Researcher: Which surface of the target does the binder cover?

Modeller: The site of interest on the Salmonella pilus assembly protein PilM is a largely helical patch, with loops and strands contributing too. Every structure and outcome here is a computed view of the interface, with no laboratory measurement behind it.

Researcher: The target sequence is: MKSFIVISLLFLWLAFYGNLREDNDSYAASLREGKALLFLNYVNVFDSYYELNPDYNGDVTHNVTAPSWLPANVDIKMFIENKRGYVFMPAYPGVYNNILKRTEGSVLVGVSDSSSLVTEAGRINKPSFIPSGYIVYMR

The starting binder, a nanobody, is: EVQLVESGGGLVQAGESLRLSCAASGSIGSYSIFGWYRQPPGKQREGVAAINFFDFPNYAESVKGRFAISKANAKNTVYLQMNSLRPEDTAVYYCKVTTFLGPYWGQGTQVTVSS

Numbering is sequential along each chain, not by an antibody scheme. Where does this nanobody sit?

Modeller: Its placement is uncertain. It serves as the first running best, and each variant is made from the running best and compared with it. The mutations fall in its three binding loops, CDR1, CDR2 and CDR3.

Researcher: Are Y31K and I33K together enhancing, neutral or detrimental for affinity?

Modeller: Detrimental, by prediction. An aromatic and a branched hydrophobic residue in CDR1 become flexible, positive lysines. Losing nonpolar surface may matter, but there are no reliable contacts to confirm it.

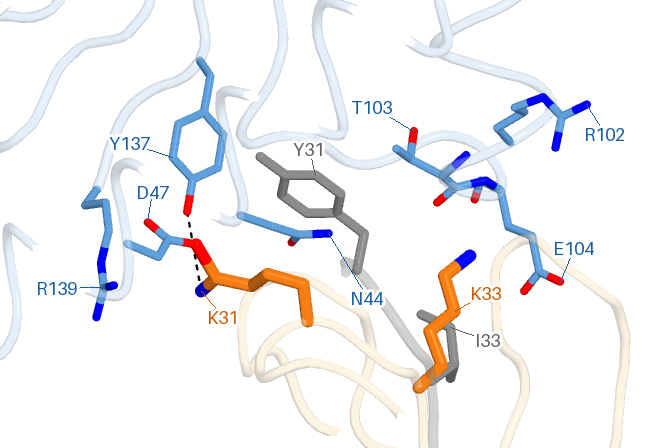
Y31K and I33K are shown near target Asn44, Asp47 and Glu104, with old side chains gray, new ones orange and target residues blue. These views use one predicted model apiece and draw its polar contacts as dashes; the text follows the consensus of the predictions, so the two can differ.

Researcher: Does the F54G and N58R variant bind more tightly than the running best?

Modeller: No, it is predicted to bind less tightly. CDR2 loses an aromatic ring and gains a positive charge. Glycine may also loosen the loop, though the placement is too uncertain to tell.

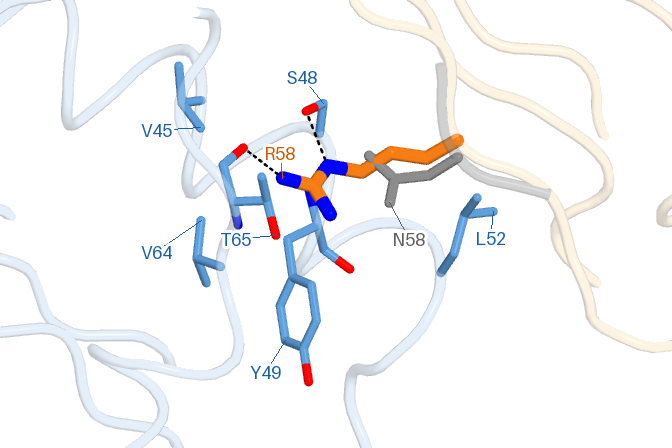
N58R is shown with target Ser48, Tyr49 and Leu52.

Researcher: How would you characterise the effect of N52R with N58W?

Modeller: Neutral: predicted binding is about the same, so neither is kept. Yet replacing these two CDR2 asparagines gives a definite pose. Binder Arg52 lies against target Asp47 and hydrogen-bonds to Ser48 and the Asn44 backbone, while binder Trp58 rests on target Glu51 and Leu52. The contacts do not explain why no gain follows.

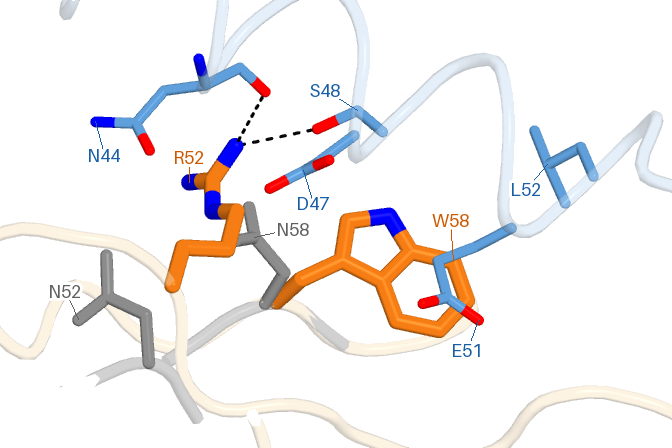
N52R and N58W are shown with target Asn44, Asp47, Ser48, Glu51 and Leu52.

Researcher: Will T98F and L101P let the binder engage more strongly?

Modeller: No, less strongly, as modelled. CDR3 takes on a bulky ring and a proline, which restricts the backbone. Either could distort the loop, but no dependable pose emerges to show it.

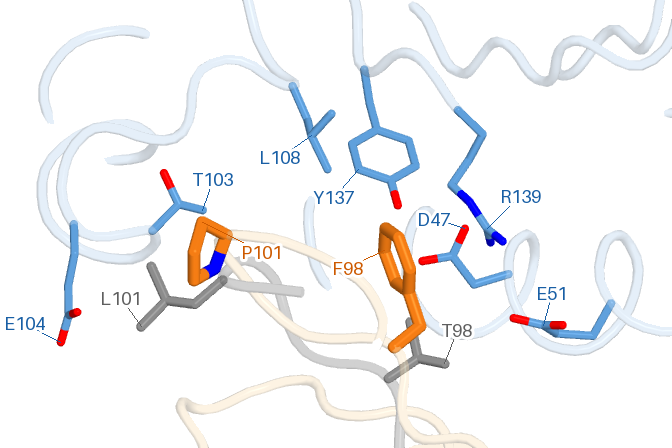
T98F and L101P are shown with target Glu51, Glu104 and Arg139.

Researcher: How do you classify I33K paired with T98K?

Modeller: As detrimental to computed affinity. CDR1 and CDR3 each gain a lysine, and the placement stays unresolved. Both variants containing Lys33 fare worse, which suggests that charge suits this position poorly, although neither tests it alone.

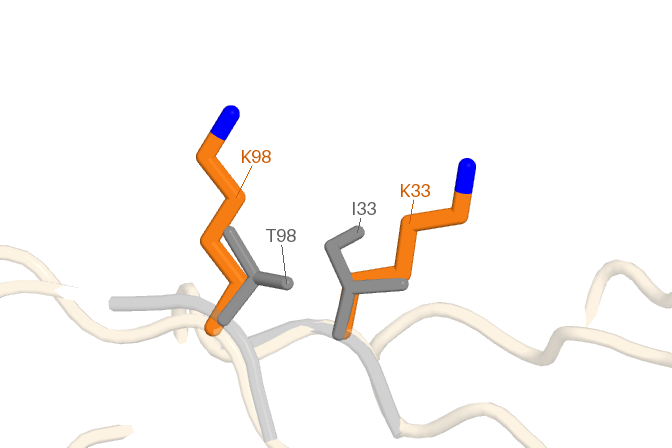
I33K and T98K are shown, with no target residue close enough to draw.

Researcher: Does the variant with A50L and F100T bind more tightly?

Modeller: No, weaker binding is expected. A small CDR2 side chain grows, and a CDR3 phenylalanine becomes small and polar. Crowding and lost hydrophobic surface are both possible, with no trustworthy contacts to separate them.

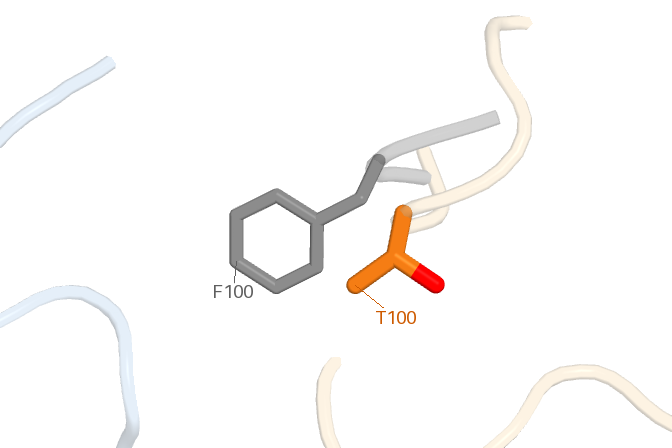
F100T is shown, with no target residue within drawing distance.

Researcher: What do S32H and F100E do to binding?

Modeller: They are unfavourable: predicted binding suffers. CDR1 gains a histidine ring, while CDR3 trades its phenylalanine for a negative charge. The pose remains uncertain, but a second setback on replacing binder Phe100 hints that its ring is useful.

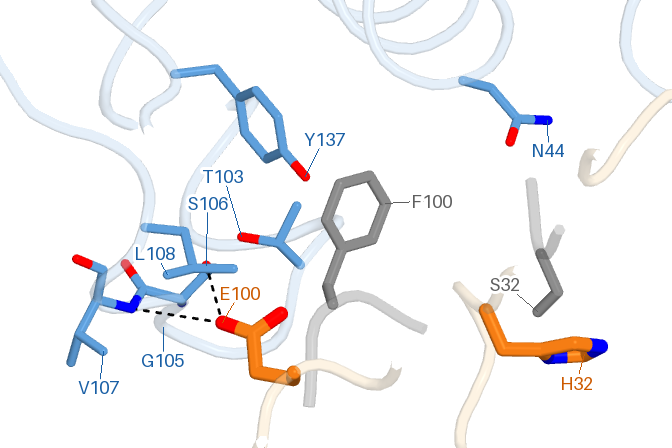
F100E and S32H are shown with target Asn44, Thr103, Ser106 and Tyr137.

Researcher: Will Y31L with N58T strengthen engagement?

Modeller: No, the modelled engagement weakens. Leucine keeps CDR1 position 31 hydrophobic without the ring or hydroxyl, and threonine puts a branched polar group in CDR2. With no settled pose, neither can be singled out.

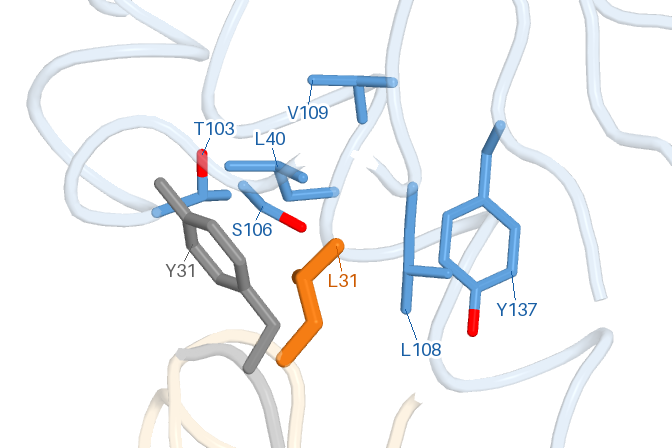
Y31L is shown with target Leu40, Leu108 and Tyr137.

Researcher: Is the combination of I33L and F100S enhancing, neutral or detrimental?

Modeller: Detrimental, in the prediction. The CDR1 mutation only moves a branch point, whereas serine removes the CDR3 ring. That fits a preference for binder Phe100, though again there are no firm contacts to consult.

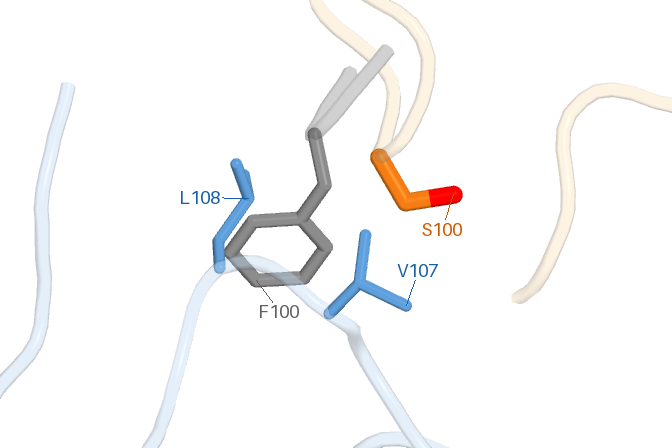
F100S is shown with target Val107 and Leu108.

Researcher: Does the I33L and L101I variant hold the target more tightly?

Modeller: No, less tightly, as computed. These CDR1 and CDR3 swaps preserve size and hydrophobicity, so shape may matter, but the unresolved placement offers no explanation. The starting nanobody remains the running best.

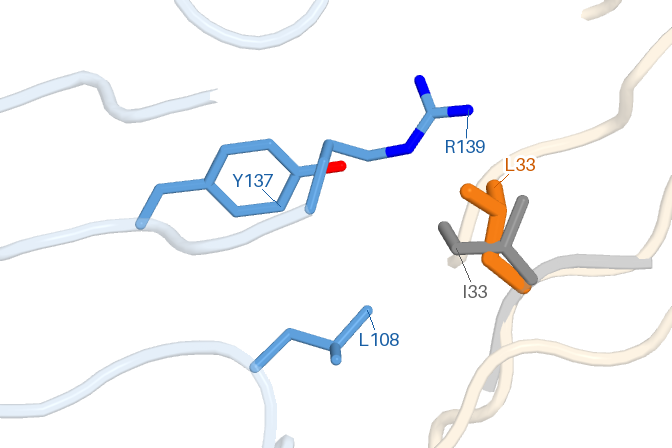
I33L is shown with target Leu108, Tyr137 and Arg139.

Researcher: How would you characterise F53L with T98V?

Modeller: Strongly favourable: predicted binding improves greatly, and this becomes the running best. The nanobody now has a defined pose. In CDR2, Leu53 hydrogen-bonds through its backbone to target Asn44, and in CDR3, Val98 rests against target Arg139.

A backbone bond does not require leucine, so the smaller side chain may simply help the loop settle. Valine replaces threonine's hydroxyl with a methyl, perhaps suiting the nonpolar stretch of arginine. The credit belongs to the pair.

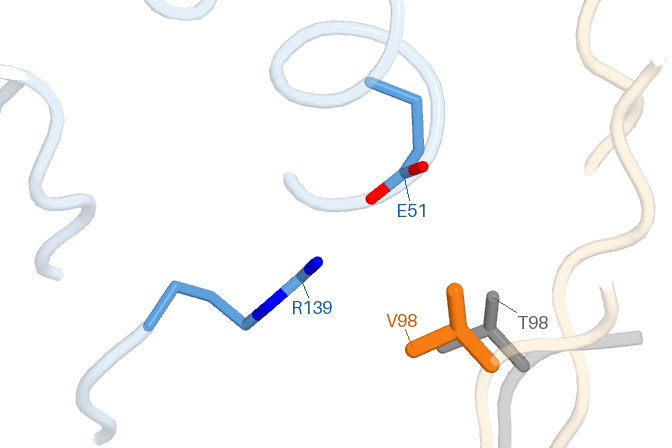
T98V is shown with target Glu51 and Arg139.

Researcher: Will adding N52R and F100L make it engage more strongly?

Modeller: No, far less strongly by prediction, so both are dropped. In the running best, binder Asn52 touches target Asn44, while binder Phe100 nestles among target Leu40, Val43, Thr103 and Tyr137 and makes a backbone hydrogen bond to Ser106. The variant loses its reliable pose. Leucine may fill that largely hydrophobic patch poorly, or arginine may crowd CDR2 here, although it is tolerated alongside N58W in the earlier variant.

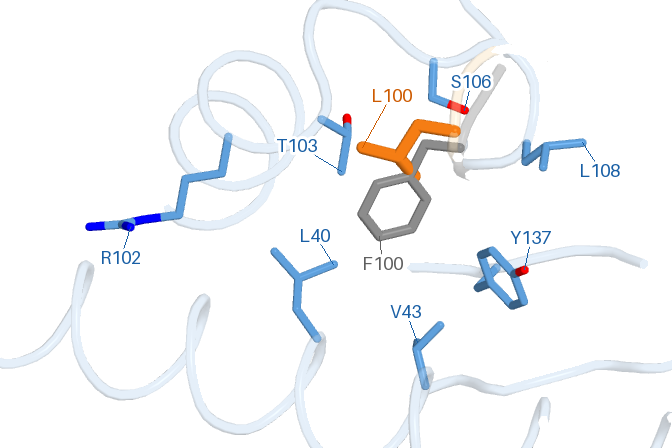
F100L is shown with target Leu40, Val43, Thr103 and Tyr137.

Researcher: How do you classify I33H with F54Y?

Modeller: As highly detrimental to modelled affinity, so neither carries forward. Beforehand, binder Ile33 lies against target Asn44, Asp47 and Ser48, and binder Phe54 against target Asn41, Val45, Pro67 and Trp69. Afterwards, the placement is uncertain. Both mutations add polarity, and burying a histidine or a tyrosine hydroxyl without a hydrogen-bond partner could be costly.

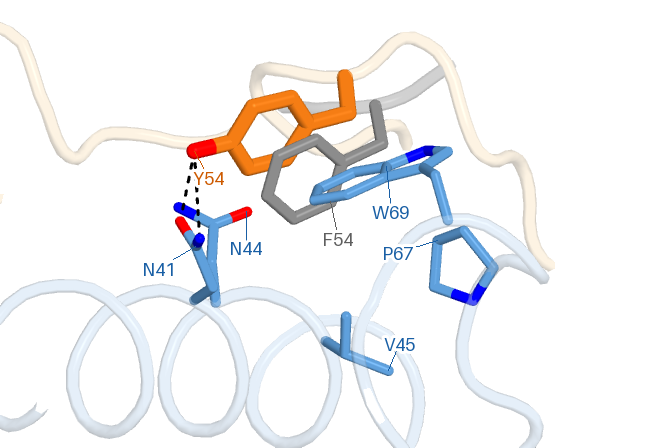
F54Y is shown with target Asn41, Val45, Pro67 and Trp69.

Researcher: Does the L53V and F54A variant bind more tightly than the running best?

Modeller: No, it is expected to bind far less tightly and is set aside. No clear pose survives. Alanine probably cannot span the surface that binder Phe54 covers around target Pro67 and Trp69. Valine, branching next to the backbone, might also disturb the hydrogen bond from binder position 53 to target Asn44.

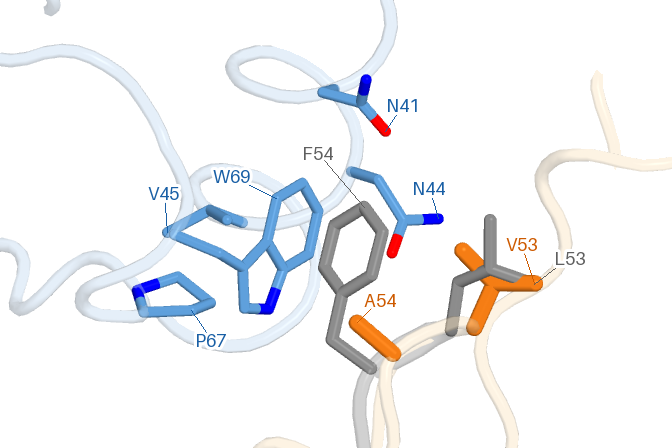
F54A and L53V are shown with target Asn44, Val45, Pro67 and Trp69.

Researcher: What is the effect of G29S with Y31L?

Modeller: Favourable: computed binding improves, and both CDR1 mutations join the running best. Position 29 makes no lasting target contact as glycine or serine. Binder Tyr31 only grazes target Leu40 and Asn44, whereas Leu31 sits against Leu40 and forms a backbone hydrogen bond to Asn44. Elsewhere, binder Ile33 gains contact with target Glu51, and binder Asn58 with target Ser48.

Leucine may seat the loop better, but Ser29 could also shape it. Y31L fares worse when paired with N58T in the starting nanobody, so any benefit seems to depend on the surrounding sequence.

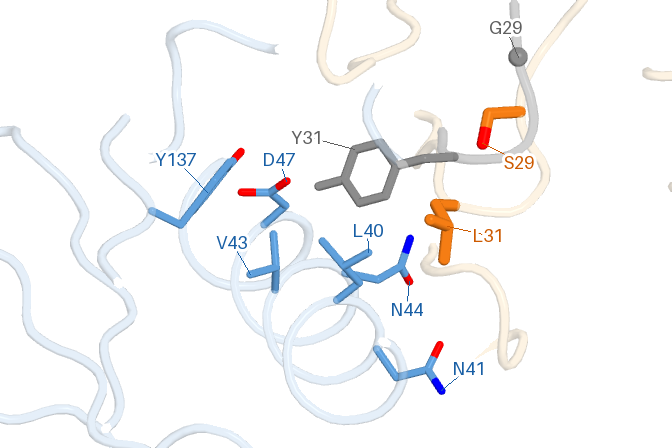
Y31L and G29S are shown with target Leu40, Val43 and Asn44.

Researcher: Which design is best overall?

Modeller: The one carrying G29S, Y31L, F53L and T98V. It is predicted to bind far better than the start, with moderate confidence in its interface. Its sequence is: EVQLVESGGGLVQAGESLRLSCAASGSISSLSIFGWYRQPPGKQREGVAAINLFDFPNYAESVKGRFAISKANAKNTVYLQMNSLRPEDTAVYYCKVVTFLGPYWGQGTQVTVSS

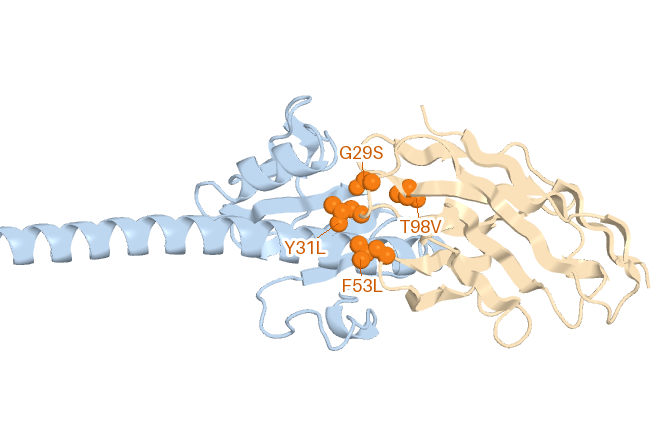
The whole final complex is shown with the target pale blue, the binder pale orange and side chains that differ from the start as orange spheres.

Researcher: So what does this target want from a binder?

Modeller: The predictions favour two phenylalanine anchors. Binder Phe54 covers target Asn41, Val45, Pro67 and Trp69, and binder Phe100 covers target Leu40, Val43, Thr103, Ser106 and Tyr137. Along the helix they favour aliphatic side chains: binder Leu31 and Leu53 both offer backbone hydrogen bonds to target Asn44, while binder Ile33 and the small Ala50 meet target Ser48.

Polar partners complete the interface. Target Glu51 takes hydrogen bonds from the binder's framework Tyr37 and a salt bridge from its Lys96, although that lysine also lies near the like-charged target Arg139. Binder Asn58 hydrogen-bonds to target Ser48. Binder Val98 belongs to the pair with the largest gain, but its contact with target Arg139 is not evident in the final interface, so its role is uncertain.

The predictions argue against shrinking either anchor or making it polar, and against lysine or histidine at binder position 33. Even conservative swaps at positions 33 and 101 deserve caution. Since every mutation comes with a partner, each of these single-position preferences remains an inference.